# Mutating an antibody Fv against a HicB-like antitoxin

The target was the HicB-like antitoxin of toxin-antitoxin system domain-containing protein.

Target sequence: MLFNYPLIIHNEDGYWGEFPDVDGCNAQGKTLEEILKDASEALDLHLLSMLIDGEKLPKPTYPKDIKTDKNSFVTIISVDLDIKKKDTAIKKTLTIPKWLNERAEKEHINFSKVLQEALVEKLSV

Starting Fv, numbered sequentially along each chain: VH: QITLKESGPTLVKPTQTLTLTCTVSGFPVEYIQVNWIRQPPGKALEWLGVIDLTEKTYYNAAFMSRLTITKDNSKNQVVLTMNNMDPVDTATYYCARSDHSTGYNTFAYWGQGTLVTVSS VL: DIQMTQSPSSLSASVGDRVTITCKASQDISNKLAWYQQKPGKAPKLLIYDASSRFTGVPDRFSGSGYGTDFTFTISSLQPEDIATYFCQQRDSFPLTFGQGTKLEIK

All structures and outcomes here were predicted by a model, and none was checked by experiment.

## Trial 1

Mutating heavy phenylalanine 27 to isoleucine left predicted binding about level with the starting design, which remained the reference. In CDR-H1, Phe27 had rested against target Ile52 and Asp53. The smaller isoleucine kept only the hydrophobic contact with Ile52, suggesting that the ring's reach to Asp53 added little.

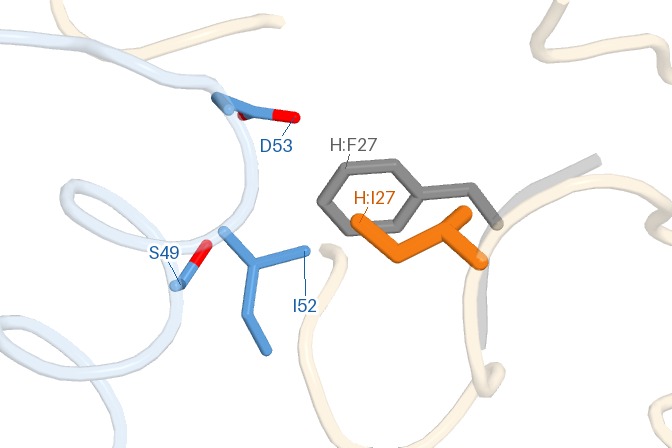
Heavy phenylalanine 27 (gray) to isoleucine (orange), with target Ser49, Ile52 and Asp53 in blue. These views use one predicted model apiece and draw its polar contacts as dashes; some don't hold up in repeat predictions, and the text doesn't count them.

## Trial 2

Heavy aspartate 99 to glutamate, glycine 103 to valine and tyrosine 104 to leucine together scored far below the reference. In CDR-H3, Asp99 had sat near the like charges of target Asp53 and Glu55. Gly103 had grazed target Asp23, while Tyr104 had made a backbone hydrogen bond to Asp23 and lain against it and Gly24. The variant could not be placed confidently, and no single mutation could be blamed.

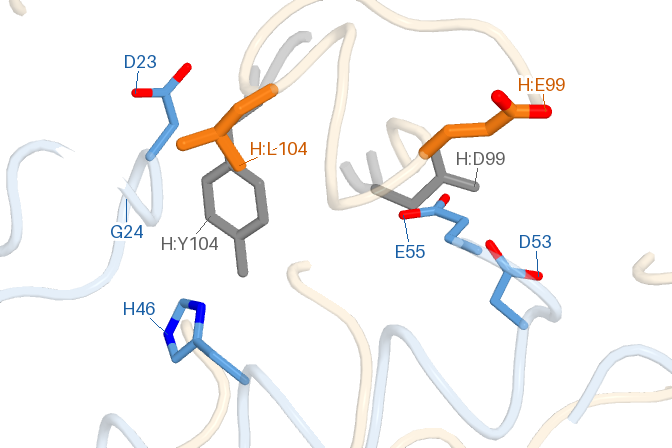
Heavy tyrosine 104 to leucine and aspartate 99 to glutamate, with target Asp23, Gly24, Asp53 and Glu55.

## Trial 3

Heavy histidine 100 to valine was predicted to weaken binding greatly. This CDR-H3 histidine had packed against Met50 on a target helix, and with valine no reliable complex emerged. A short, branched side chain probably could not fill the ring's place.

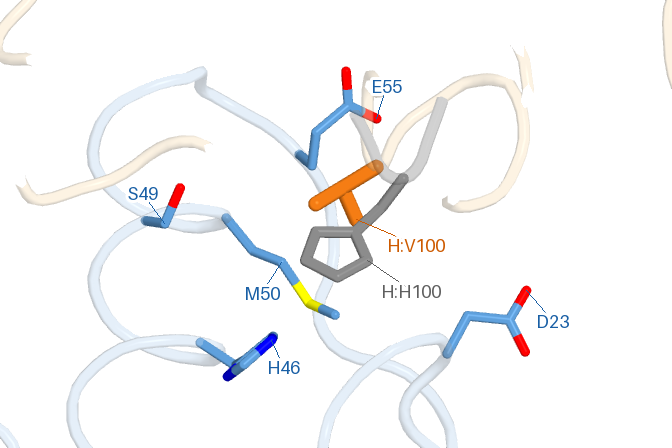
Heavy histidine 100 to valine, with target His46, Met50 and Glu55.

## Trial 4

For heavy tyrosine 31 to aspartate, lysine 56 to histidine and histidine 100 to arginine, the predicted effect was strongly negative. Tyr31 in CDR-H1 had covered target Leu45, Leu48, Ser49 and Ile52, with hydrogen bonds to Ser49 and the Lys86 backbone. Lys56 in CDR-H2 had touched target Gln28 and formed a salt bridge with Asp38. The variant's placement was uncertain. Putting an acid beside a hydrophobic patch, removing the lysine's charge and replacing the ring at target Met50 were all plausible costs.

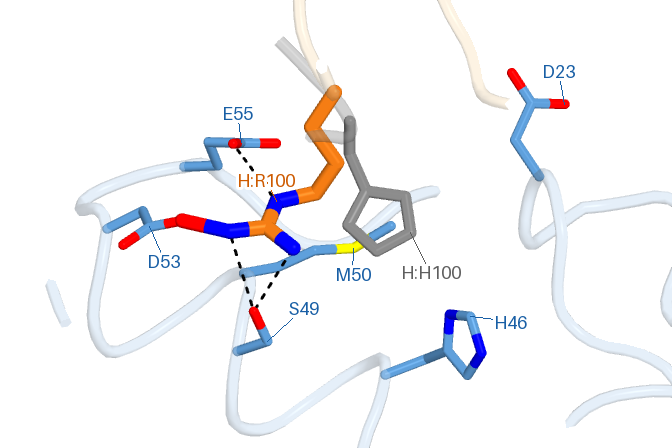
Heavy histidine 100 to arginine, with target His46, Met50, Asp53 and Glu55.

## Trial 5

Heavy threonine 57 to lysine had an essentially neutral predicted effect and was not kept. Neither residue at this CDR-H2 position made steady contact with the target, so the added charge apparently found no partner.

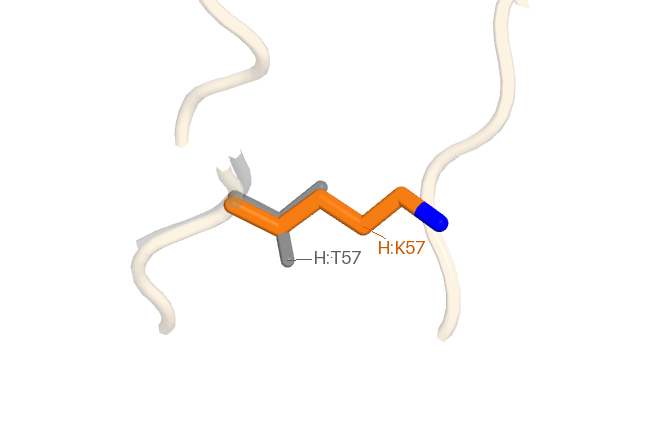
Heavy threonine 57 to lysine, with no target residue near enough to draw.

## Trial 6

With heavy threonine 57 to lysine, aspartate 99 to proline and phenylalanine 107 to leucine, the Fv was predicted to bind more tightly and became the reference. Heavy positions 57 and 107 made no steady target contact before or after. Pro99 only brushed target Asp53 and Glu55, but it removed a negative charge from beside them. Neighbouring heavy His100 gained a hydrogen bond to target His46 and a backbone one to Glu55. Relieved repulsion or a better-shaped loop could explain the gain, although proline was not tested alone.

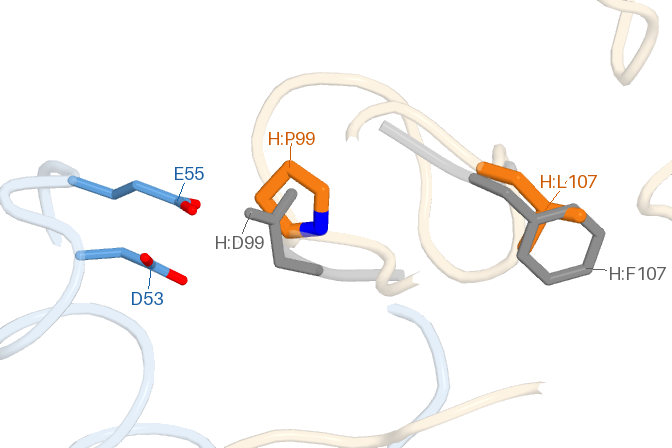
Heavy aspartate 99 to proline and phenylalanine 107 to leucine, with target Asp53 and Glu55.

## Trial 7

Heavy aspartate 52 to leucine, serine 101 to threonine and tyrosine 104 to valine, with light arginine 91 to glycine, scored about level with the reference and were not retained. Heavy Leu52 gave up a marginal contact with target His46. Heavy Val104 held on to target Asp23, backbone hydrogen bond included, but lost Gly24 and His46. The salt bridge from light Arg91 in CDR-L3 to Asp23 also vanished. Possibly in compensation, light Lys32 took over that bridge, and heavy Thr101 traded packing against target Glu55 for a second hydrogen bond to it.

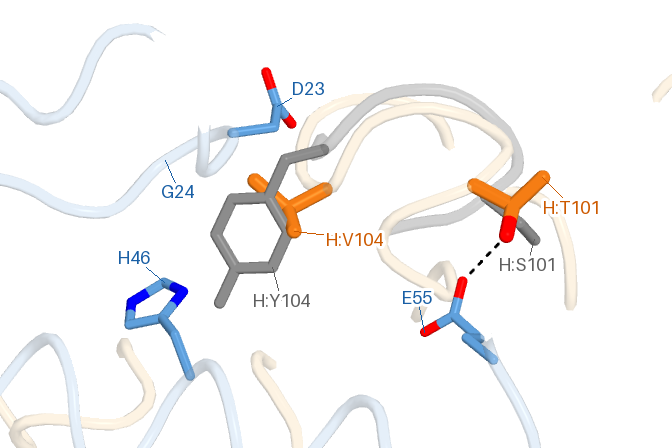
Heavy tyrosine 104 to valine and serine 101 to threonine, with target Asp23, Gly24, His46 and Glu55.

## Trial 8

Heavy threonine 54 to serine, histidine 100 to tyrosine and serine 101 to tyrosine gave what was expected to be a weaker binder. Both tyrosines preserved the earlier contacts, Tyr100 with target His46, Met50 and Glu55, and Tyr101 with Glu55. Heavy Ser54, lacking threonine's methyl group, lost the packing against target Ala42 and merely skimmed Leu45. That loss may have mattered, as may the bulk of the new rings.

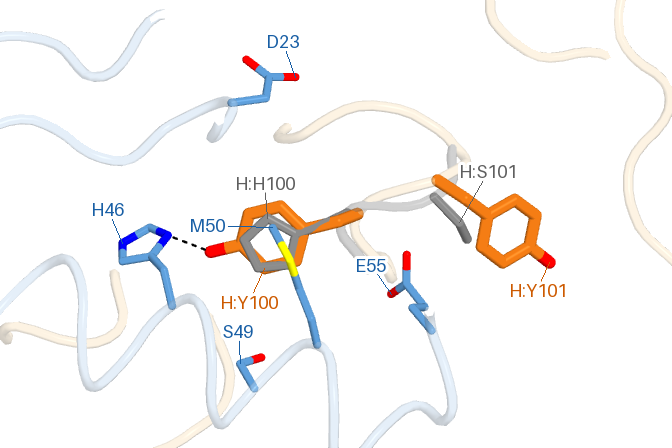
Heavy histidine 100 and serine 101, each to tyrosine, with target His46, Met50 and Glu55.

## Trial 9

Heavy histidine 100 to serine scored far below the reference. His100 had nestled against target His46 and Met50, hydrogen bonding to His46 and, through the backbone, to Glu55. Serine yielded no dependable arrangement of the complex. Like valine, it probably lacked the ring's reach and packing surface, which polarity alone did not replace.

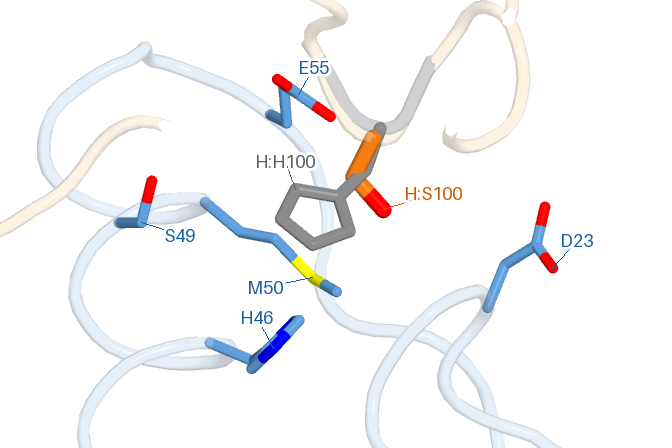
Heavy histidine 100 to serine, with target His46, Met50 and Glu55.

## Trial 10

The combination of heavy phenylalanine 27 to glutamate, aspartate 52 to asparagine and arginine 97 to leucine was predicted to bind much more weakly. Phe27 had leaned on target Ile52, Asp52 had grazed target His46, and Arg97 in CDR-H3 had formed a salt bridge with target Asp53. The new contacts could not be assigned with confidence. Removing a positive charge while adding a negative one probably suited this acidic end of the helix poorly.

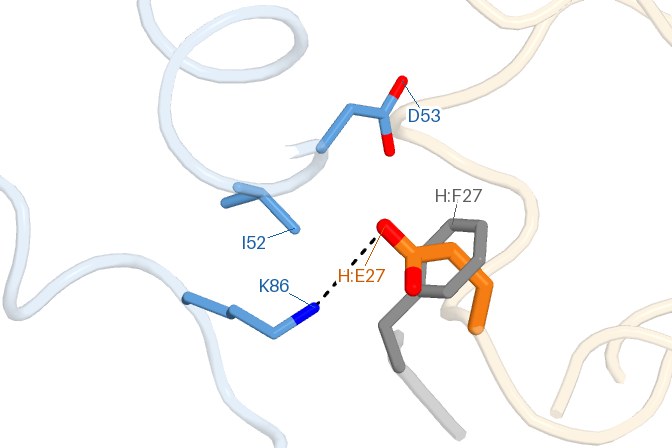
Heavy phenylalanine 27 to glutamate, with target Ile52, Asp53 and Lys86.

## Trial 11

Heavy leucine 53 to methionine, threonine 54 to isoleucine, arginine 97 to tyrosine and serine 101 to aspartate had a large negative predicted effect. In CDR-H2, Leu53 had fitted against target Leu45, His46 and Ser49, and Thr54 against Ala42. No convincing complex was found for the variant. Charge was again a possible cause, since tyrosine could not form the salt bridge to target Asp53, and heavy Asp101 put an acid where serine had met target Glu55.

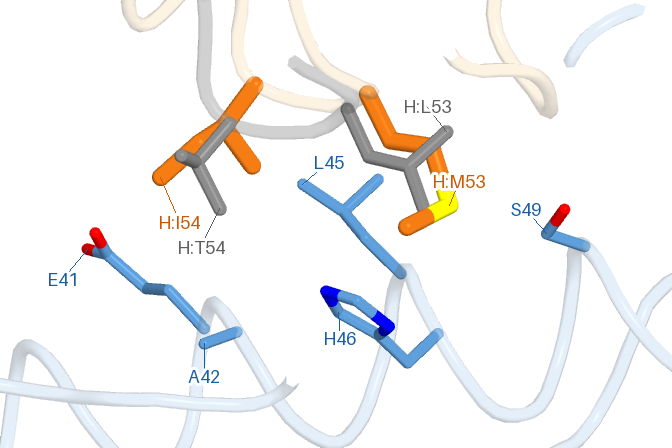
Heavy leucine 53 to methionine and threonine 54 to isoleucine, overlaid on the earlier design's pose, with target Ala42, Leu45, His46 and Ser49.

## Trial 12

Heavy aspartate 52 to glutamate was predicted to strengthen binding and was carried into the reference. Asp52 in CDR-H2 had only just reached target His46, and the longer glutamate made no steady target contact. The gain belonged to this mutation alone, but the contacts did not explain it.

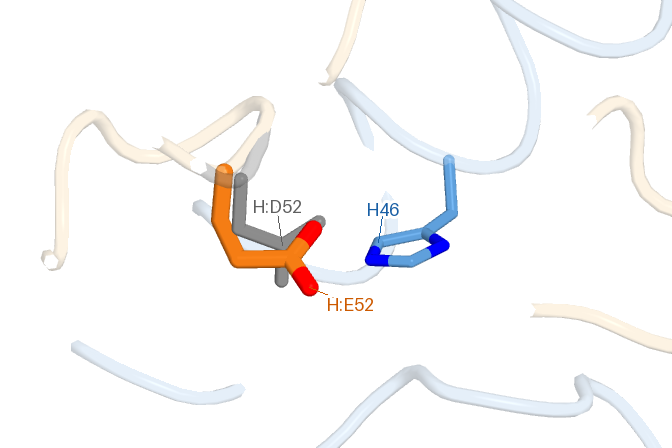
Heavy aspartate 52 to glutamate, with target His46.

## Trial 13

A variant with heavy tyrosine 31 to arginine, leucine 53 to phenylalanine and proline 99 to serine, plus light arginine 91 to lysine, was expected to be a far weaker binder. Heavy Tyr31 and Leu53 had both lain along the target helix around Leu45. Heavy Pro99 had bordered target Asp53 and Glu55, and light Arg91 had paired with target Asp23. Without a trustworthy structure, crowding by phenylalanine and a looser CDR-H3 remained guesses.

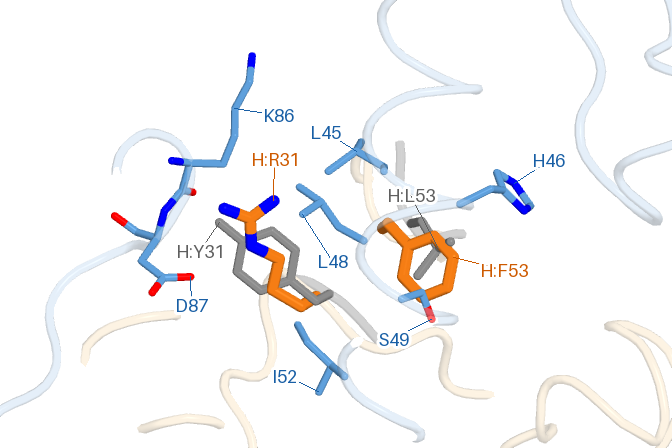
Heavy tyrosine 31 to arginine and leucine 53 to phenylalanine, overlaid on the earlier design's pose, with target Leu45, His46, Leu48, Ser49 and Ile52.

## Trial 14

Heavy phenylalanine 27 to asparagine, glutamate 30 to methionine and tyrosine 31 to arginine, with light serine 53 to asparagine, scored above the reference and replaced it. Heavy Asn27 kept only a faint contact with target Ile52, and heavy Met30 lost a glancing one with Leu45. Heavy Arg31 retained target Leu45 but not Leu48 or Ile52, while light position 53 stayed off the interface.

These thinner contacts did not explain the gain, though a more positive CDR-H1 might have suited the site's acidic residues. Arg31 was tolerated here, so it was unlikely to have been the sole cause of the drop in trial 13.

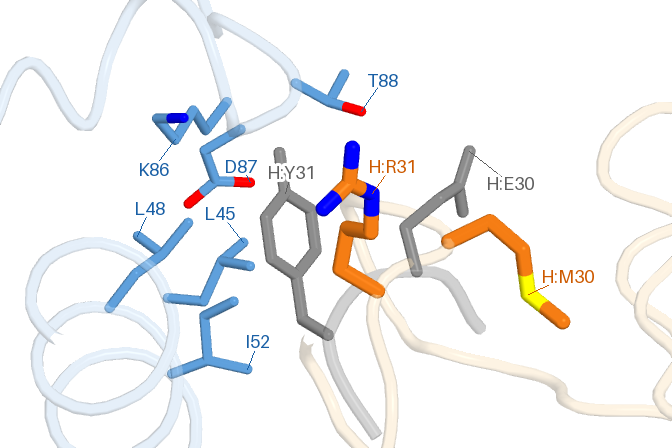
Heavy tyrosine 31 to arginine and glutamate 30 to methionine, with target Leu45, Leu48, Ile52, Lys86 and Asp87.

## Trial 15

Heavy asparagine 27 to leucine, lysine 56 to serine, histidine 100 to methionine and serine 101 to asparagine were predicted to weaken binding sharply. Asn27 had scarcely met target Ile52, but the other three had supplied the salt bridge to target Asp38 and hydrogen bonds to His46 and Glu55. The variant had no well-defined binding mode. Losing heavy His100 was a likely contributor, given the single mutations there.

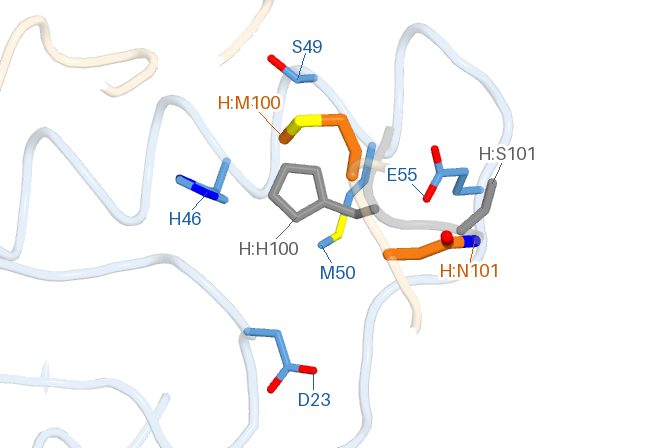
Heavy histidine 100 to methionine and serine 101 to asparagine, with target His46, Met50 and Glu55.

## The final design and what the predictions favored

The best design came from trial 14 and was predicted to bind far more tightly than the start. It carried heavy Asn27, Met30, Arg31, Glu52, Lys57, Pro99 and Leu107, and light Asn53.

Final sequence: VH: QITLKESGPTLVKPTQTLTLTCTVSGNPVMRIQVNWIRQPPGKALEWLGVIELTEKKYYNAAFMSRLTITKDNSKNQVVLTMNNMDPVDTATYYCARSPHSTGYNTLAYWGQGTLVTVSS VL: DIQMTQSPSSLSASVGDRVTITCKASQDISNKLAWYQQKPGKAPKLLIYDASNRFTGVPDRFSGSGYGTDFTFTISSLQPEDIATYFCQQRDSFPLTFGQGTKLEIK

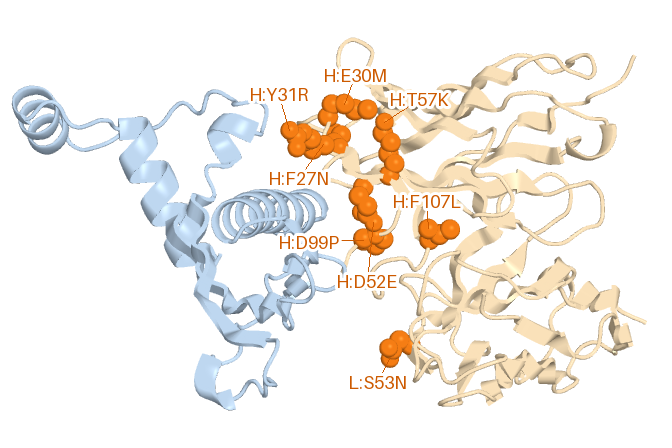
The final complex, with the target pale blue, the binder pale orange and side chains changed from the start as orange spheres.

The predictions favored histidine at heavy 100, packing against target His46 and Met50 and hydrogen bonding to His46. Along that helix, the best design kept hydrophobic heavy Leu53 against Leu45, His46 and Ser49, and methyl-bearing heavy Thr54 against Ala42. CDR-H1 needed no aromatic ring at 27 or 31, as heavy Pro28, Val29 and Arg31 met target Ile52, Lys86 and Leu45, respectively.

For the target's acids, the favored partners were positive or hydrogen bonding: heavy Lys56 for Asp38, heavy Arg97 for Asp53, a small hydroxyl residue at heavy 101 for Glu55, and a basic light-chain residue plus the heavy 104 backbone for Asp23.

The clearest thing to avoid was a small replacement for heavy His100. With less certainty, because the mutations came in groups, the predictions also disfavored removing heavy Lys56 or Arg97 and placing acidic side chains near target Asp53 and Glu55.